Researcher: Let's work through a 66-residue minibinder against a Panacea domain-containing protein from an unclassified Psychrobacter. The target, possibly only one domain of the protein, reads: MTTSAKVIANAFIERSHAESKPLSNMQLQKLVYIANGFCLALLDKPLYYEETYAWTYGPLIKPLYSSLMSYGSNNITSTIPISPYEDRIDLNEEKIINYVWSKYSDMSAYKLSDLTHQAGTPWDITWRNNDYGMIDNNVIADYYKTLINVITQQSN
The starting binder reads: MPEFDSPQDRLDYILDLLMEAAELAKENPTDPFDLIAALAPDEPEGGESYDDREQREWEERELGLR

Predicted complex (target, then binder):
């Protein structure tokens, strides 16, 4: 069953604490979004049930953003309170989160913002048709499948 | 269990390739993914952070309509 973006965010916050790598709200937004992209591409299902929107500085998940906005631009220091009824992440989703953490956790909020809203990204396709619109998960899946093919062809 | 005969084995193989590529990219910045990251500008000096800009946009759009 699909869980909340807040549960996914907490998985990254826990890694942030374990490795002493601080995260801001924007970094977390983009990491959770990117993990959803790989989940859609690799598992053919969304990682979280909330909608993703195209905002000026990149993809944004509104309930996650609002739950962390009290931090402003400061580093996130605590996990987000979670309803006991939220589903847990499974092993394959955890492997995806580990990969995203390994590859993207050292990128600044600025770089993650830039990476996720360049021309040709799902953000760009959405923004050009309807600024501030919802980013279709099928568009996200197609983009990340292409990215994975590029990465794995280089390993050949 | 053969790596090629189950969806799980295929997934694990792809994830292993992805992890290896990510590690190589850290040591070799000319990898295509490192090139994209290298071309992305770092946080501009003296400017307002992107976190602050995004929060102001949120306040204007989600709260300013109230």
């Amino acid at each position: 069953m699909t869980t909340s973006a807040k549960v996914i965010a907490n998985a990254f916050i826990e890694r942030s604490h374990a490795e002493s790598k601080p995260l801001s709200n924007m970094q977390l937004q983009k990491l959770v979004y990117i993990a959803n992209g790989f989940c859609l591409a690799l598992l053919d299902k969304p990682l979280y049930y909330e909608e993703t929107y195209a905002w000026t500085y990149g993809p944004l998940i509104k309930p996650l953003y609002s739950s962390l906005m009290s931090y402003g631009s400061n580093n996130i220091t605590s996990t987000i309170p979670i309803s006991p009824y939220e589903d847990r992440i499974d092993l394959n989703e955890e492997k995806i989160i580990n990969y995203v953490w390994s590859k993207y956790s050292d990128m600044s909020a600025y770089k993650l913002s830039d990476l996720t809203h360049q021309a040709g990204t799902p953000w760009d396709i959405t923004w050009r048709n309807n600024d501030y619109g919802m980013i279709d998960n099928n568009v996200i899946a197609d983009y990340y499948k292409t990215l994975i093919n590029v990465i794995t062809q280089q390993s050949n | 269990m053969p790596e090629f005969d189950s969806p799980q084995d295929r997934l694990d193989y792809i994830l292993d390739l992805l992890m290896e590529a990510a590690e190589l990219a850290k040591e070799n910045p000319t990898d295509p993914f490192d090139l994209i990251a290298a071309l992305a500008p770092d946080e501009p000096e003296g400017g307002e952070s992107y976190d602050d800009r995004e929060q102001r946009e949120w306040e204007e759009r989600e709260l300013g309509l109230r």
How does it sit?

Modeller: As three helices joined by loops. In helix 1, L11, L15 and L18 lie along target residues such as L42, K95, Y99 and I151, while D12 forms a salt bridge with the target's K95. In helix 2, F33 touches target L147. The loop before helix 3 rests E43 and P44 on target Y110. Helix 3 has the densest contacts: Y50, D51, E54, E57, W58 and E62 meet a target surface that includes M26, W55, Y57, K62, Y65 and M69. The poses are modelled, and every effect on binding I give comes from a computed score of the interface, not from an experiment.

Researcher: Help me understand the effect of F33D+Y50F+D51E on how well the binder recognises the target.

Modeller: Predicted recognition improves, so this candidate becomes the working design. In helix 2, F33 touches only target L147; D33 instead hydrogen-bonds to target Y104 and lies against L115. At the start of helix 3, F50 keeps Y50's contacts with target M26, Y57 and Y110 and adds S113. E51 keeps the hydrogen bond to target S24 but loses the one to the backbone of M26. Phenylalanine probably suits position 50 because its neighbours are largely nonpolar or aromatic. The three changes come together, so none can claim the gain.

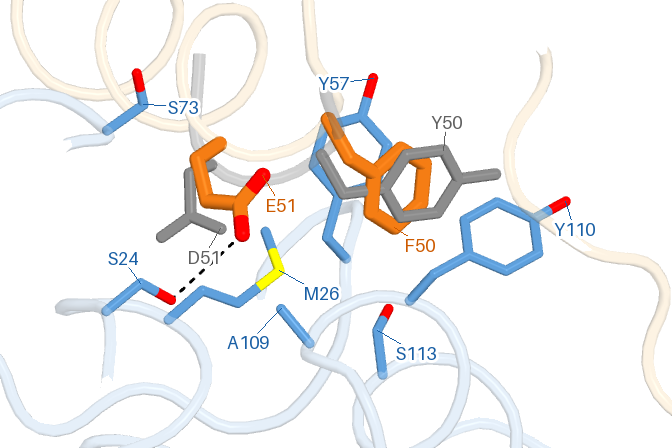
Close-up of Y50F and D51E, with the old side chains gray, the new ones orange and the target's S24, M26, Y57, S73, A109, Y110 and S113 blue. Only one of the repeated predictions is pictured each time, with dashes for its possible hydrogen bonds; the description keeps to bonds found in a majority of the models.

Researcher: True or false: L17I would cost the binder some of its binding to the target.

Modeller: False; predicted binding is retained, with essentially no difference, and the working design stays as it is. L17, in helix 1, touches target T152, and I17 does the same. The two side chains are equally greasy and similar in size, which likely explains the tie.

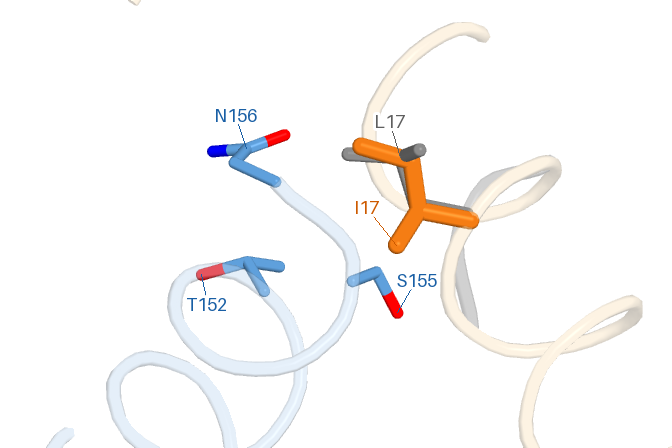
Close-up of L17I beside the target's T152, S155 and N156.

Researcher: Is the D34P variant predicted to strengthen or weaken binding to the target?

Modeller: To weaken it, by a large margin, so D34 stays. In the working design this helix 2 aspartate forms a salt bridge with target K103. P34 cannot, and lies against target V150 instead. Nearby, D33 picks up a salt bridge with K103, but D31 loses its own. My inference is that an uncharged side chain is a poor exchange for an acid facing a lysine.

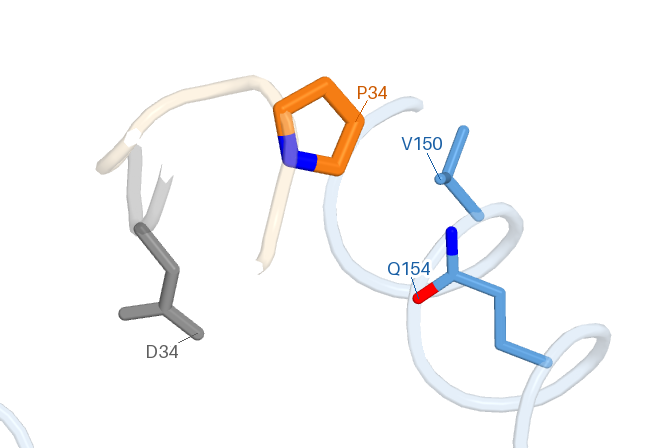
Close-up of D34P near the target's V150 and Q154, with the old binder laid onto the new pose.

Researcher: If the R53Y variant were made, would it lose grip on the target?

Modeller: No, its predicted grip stays about the same, and R53 remains in the working design. From helix 3, R53 lies against target Y57. Y53 keeps that contact and also reaches target T56. The extra contact brings no visible benefit, perhaps because either side chain can cover the tyrosine.

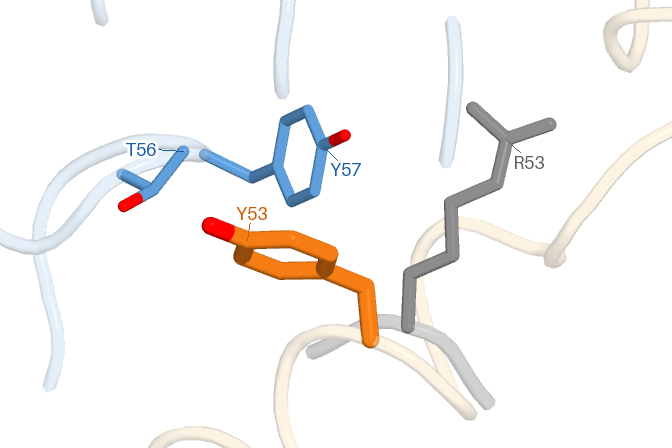
Close-up of R53Y beside the target's T56 and Y57.

Researcher: What about L18E? How does it affect recognition of the target?

Modeller: Predicted recognition suffers badly, and the change is dropped. L18 sits mid-interface in helix 1, against target Y99, I151 and T152. E18 gains a hydrogen bond to Y99 and still touches I148 and I151, but it places a negative charge beside those isoleucines. That mismatch is the likely cost, and one hydrogen bond doesn't appear to repay it.

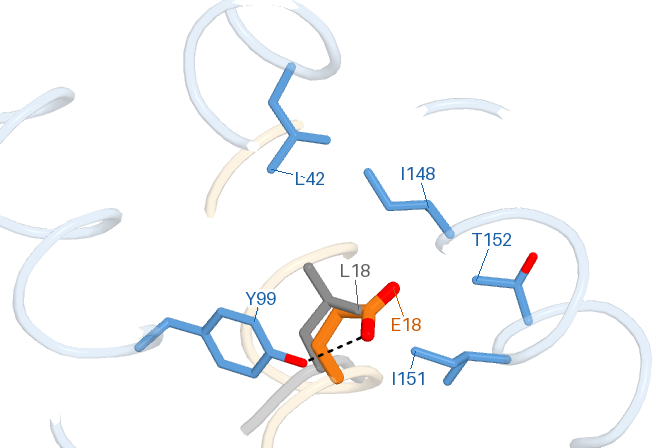
Close-up of L18E among the target's L42, Y99, I148, I151 and T152.

Researcher: True or false: D34E+R61H would cost the binder some of its binding.

Modeller: False; binding is predicted to hold at about the same level, and neither change is carried forward. E34 keeps the salt bridge with target K103, as expected from a side chain with the same charge. In helix 3, H61 still lies against target W55 and Y132, as R61 does. E54 loses its salt bridge with target K30, yet the overall prediction hardly moves.

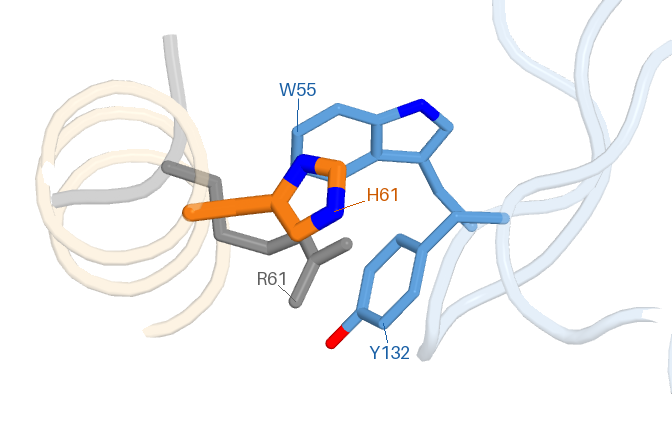
Close-up of R61H beside the target's W55 and Y132.

Researcher: Is D31T predicted to strengthen or weaken binding to the target?

Modeller: To weaken it, plainly though not drastically. The working design keeps D31, which sits in the loop before helix 2, forms a salt bridge with target K103 and touches L147 and I151. T31 has only faint contact with target I151 and Q154. Threonine carries no charge to offer the lysine, which probably accounts for much of the loss.

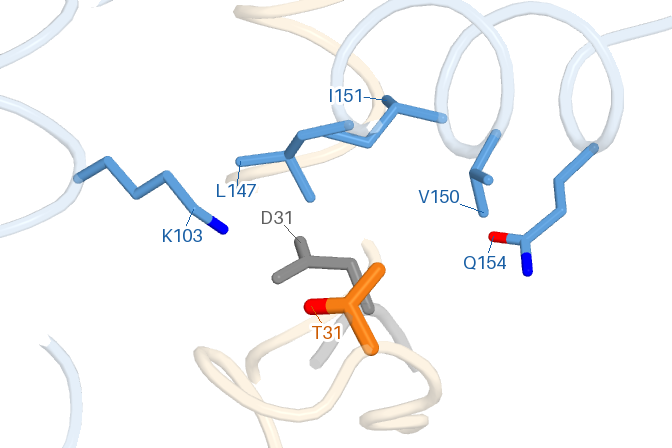
Close-up of D31T near the target's K103, L147, V150, I151 and Q154.

Researcher: If A37I+E43R were made, would the binder lose grip on the target?

Modeller: Yes, its predicted grip loosens greatly, and both changes are set aside. In helix 2, I37 keeps A37's listed contacts: it touches target M107, and its backbone hydrogen-bonds to K111. In the following loop, E43 rests on target Y110, whereas R43 makes no steady contact. F50 also loses target M26. The contact losses point more towards position 43, but the changes were modelled together, so the blame can't be divided.

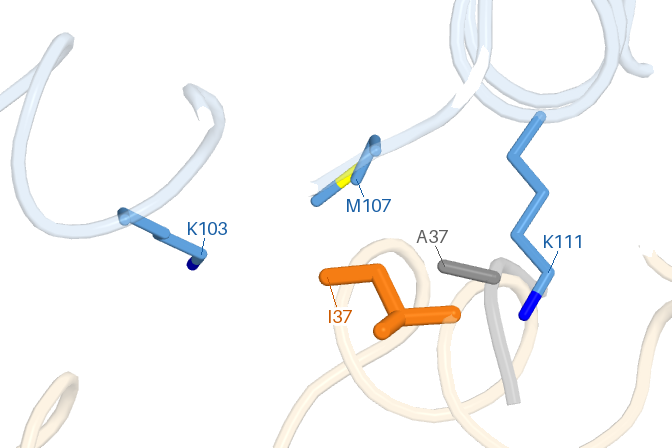
Close-up of A37I near the target's K103, M107 and K111.

Researcher: How does D31I+F50M affect recognition of the target?

Modeller: Predicted recognition suffers heavily, and the working design is unchanged. I31 still touches target I151 but gives up the salt bridge with K103. M50 makes no steady contact, where F50 meets target M26, Y57, Y110 and S113. Losing a charge and an aromatic ring at once plausibly hurts, though how much each contributes is unknown.

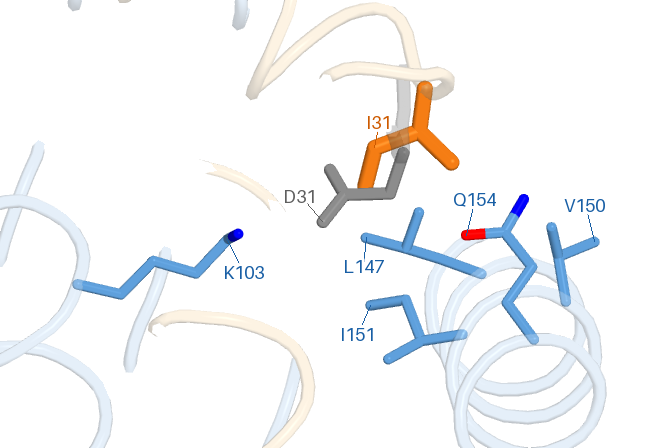
Close-up of D31I near the target's K103, L147, V150, I151 and Q154.

Researcher: True or false: R53I would cost the binder some of its binding.

Modeller: False; predicted binding is about the same, and R53 stays. I53 lies against target Y57, just as R53 does. With arginine, tyrosine and isoleucine all predicted to perform alike, this position seems tolerant as long as something covers that tyrosine.

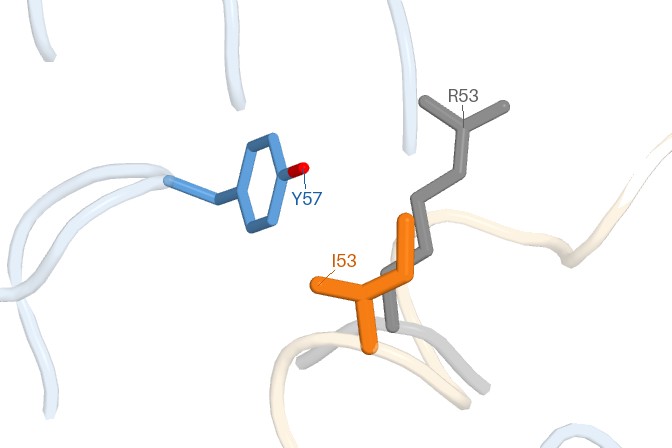
Close-up of R53I beside the target's Y57.

Researcher: Is E51K+D52P+R61E predicted to strengthen or weaken binding?

Modeller: To weaken it, so none of the three is kept. All lie in helix 3. E51 hydrogen-bonds to target S24 and touches M26 and S73; K51 has no steady contact. D52 hydrogen-bonds to target S73, while P52 only grazes it. E61 lets go of target W55 and Y132, which R61 covers. The lost polar contacts probably matter, but the separate contributions can't be read from this candidate.

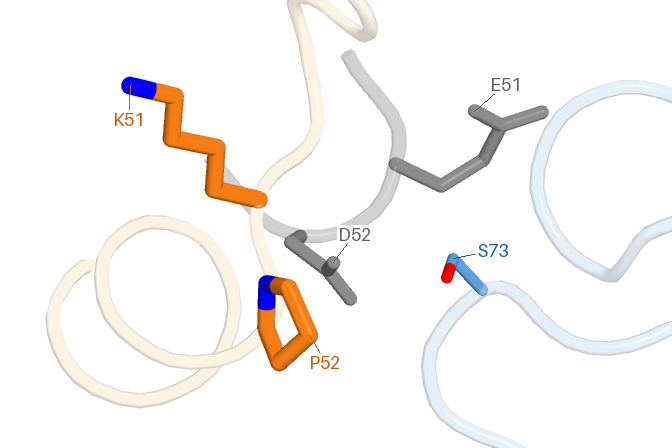
Close-up of E51K and D52P near the target's S73, with the old binder laid onto the new pose.

Researcher: If Q55R+W58F were made, would the binder lose grip on the target?

Modeller: No, its grip is predicted to tighten, and both changes enter the working design. In helix 3, F58 keeps most of W58's contacts, with target W55, L60, K62, Y65 and M69, but not S66. R55 keeps the backbone hydrogen bond to target Y65, gives up its side chain's bond to the backbone of M69, and lies against G72. E59 now touches M69. This tally doesn't clearly explain the gain, and the two changes aren't separated.

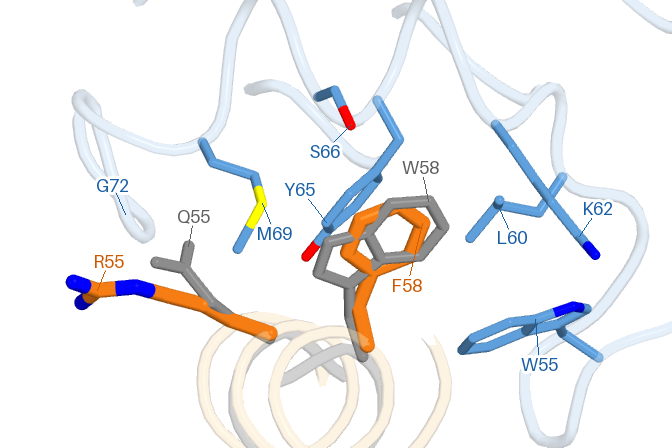
Close-up of Q55R and W58F among the target's W55, L60, K62, Y65, S66, M69 and G72.

Researcher: Back to helix 1: how would L18W affect recognition?

Modeller: Predicted recognition suffers, so L18 stays. On paper W18 does more than leucine: it touches target F38, L42, Y99, I148 and I151 and hydrogen-bonds to T152. Meanwhile L11 loses target L43, L17 loses T152 and D31 loses L147. The larger side chain may be disturbing its neighbours' fit, so its added contacts don't translate into a better prediction.

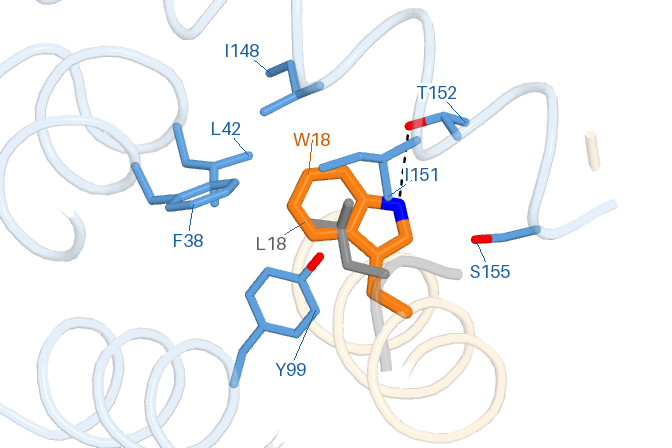
Close-up of L18W among the target's F38, L42, Y99, I148, I151, T152 and S155.

Researcher: True or false: E54A would cost the binder some of its binding.

Modeller: False; it is predicted to gain binding, and A54 joins the working design. E54, in helix 3, forms a salt bridge with target K30 and touches M26, Y57, L60 and Y65. A54 keeps only M26. Elsewhere, D42 gains a hydrogen bond to target S108 and F50 reaches A109. As the only change, E54A earns the credit; perhaps a charge was poorly suited to such a largely nonpolar and aromatic patch.

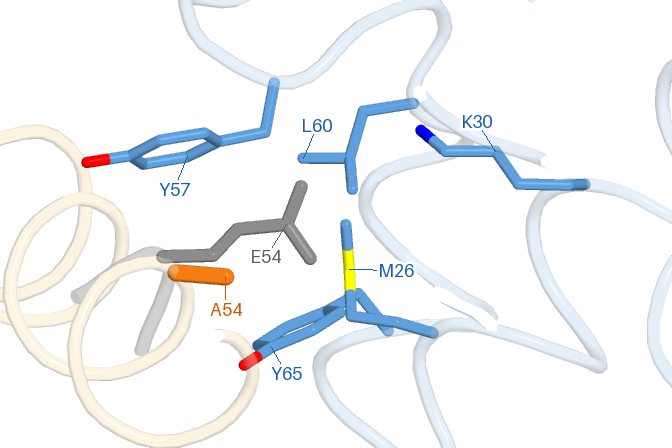
Close-up of E54A near the target's M26, K30, Y57, L60 and Y65.

Researcher: Is E43P predicted to strengthen or weaken binding to the target?

Modeller: To weaken it, and E43 is retained. P43 still rests on target Y110, so the direct contact survives. The losses are next door: A40's backbone hydrogen bond to target K111, and D42's contacts with S108 and K111. The change probably acts through this loop rather than through its own side chain's contact.

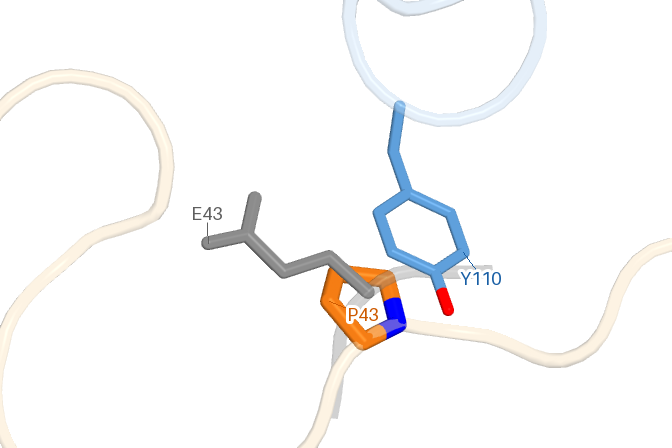
Close-up of E43P beside the target's Y110.

Researcher: If E43G+A54F were made, would the binder lose grip?

Modeller: Yes, its predicted grip loosens greatly, and neither change is adopted. G43 has no side chain to rest on target Y110. F54 adds target W55, Y57, L60 and Y65 to the M26 contact, yet D31 loses K103, L147 and I151. A bulky ring may fit poorly where alanine does well, but the glycine could be equally responsible.

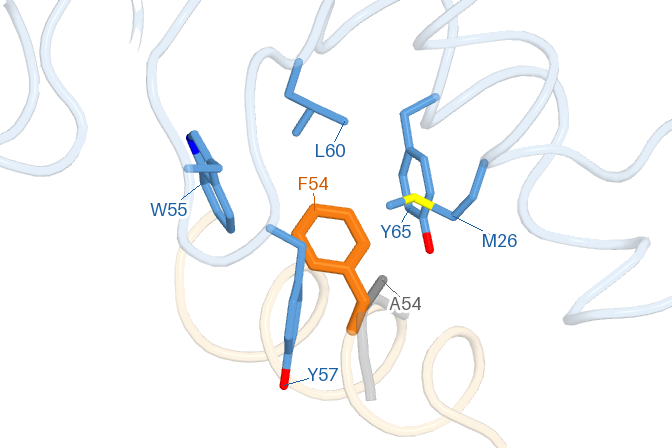
Close-up of A54F among the target's M26, W55, Y57, L60 and Y65.

Researcher: And L15E? What does it do to recognition of the target?

Modeller: Predicted recognition suffers, and L15 stays. In helix 1, L15 lies against target K95. E15 scarcely meets it and shows no salt bridge, despite the opposite charges, and A22 loses its contact with target K103. A likely reading is that the leucine's nonpolar contact is given up with no charge pairing in return.

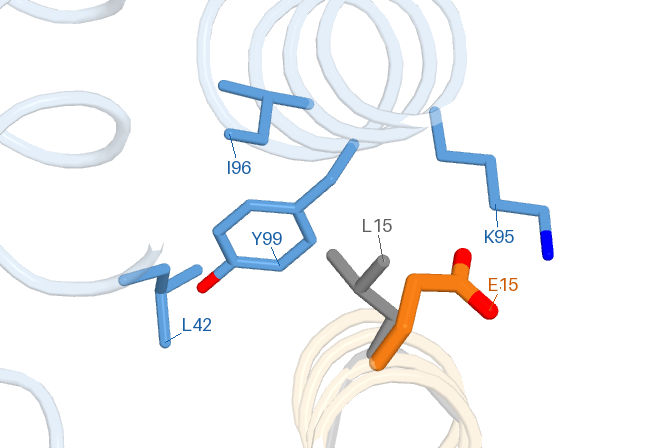
Close-up of L15E near the target's L42, K95, I96 and Y99.

Researcher: So which design comes out on top?

Modeller: The one carrying F33D, Y50F, D51E, E54A, Q55R and W58F. It is predicted to bind far better than the starting design. Its sequence reads: MPEFDSPQDRLDYILDLLMEAAELAKENPTDPDDLIAALAPDEPEGGESFEDRARREFEERELGLR

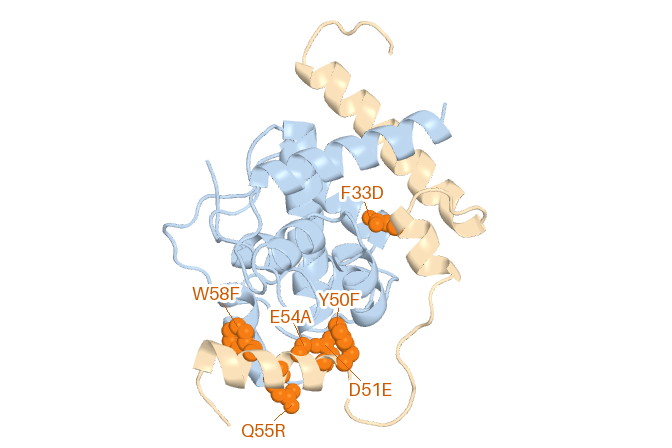
The whole final complex, with the target pale blue, the binder pale orange and the side chains that differ from the start shown as orange spheres.

Researcher: What, then, does this target want from a binder?

Modeller: The predictions favor a medium-sized nonpolar side chain at position 18, facing target Y99, I151 and T152: both a charge and a bulkier ring do worse. Leucine is also preferred to glutamate at 15, while 17 accepts leucine or isoleucine.

Near target K103, they favor acids at 31 and 34. Threonine at 31 and proline at 34 each weaken the prediction, whereas glutamate at 34 appears tolerated, though it was tried only alongside R61H.

In the loop, keep E43 near target Y110. Proline there is unfavorable on its own; arginine and glycine appear only in losing combinations.

On helix 3, phenylalanine at 50 and 58 suits the target's aromatic and nonpolar surface, though each arrived with other changes. E51 and D52 offer hydrogen bonds to target S24 and S73, and replacing them, together with R61, is unfavorable. Position 53 is forgiving. At 54, small alanine beats glutamate, even at the price of a salt bridge; phenylalanine there is doubtful, since it was tried only with E43G.

The broader lesson is to match charge to charge and nonpolar to nonpolar, and not to judge a change by its number of contacts: L18W gains several and is still predicted to bind less well.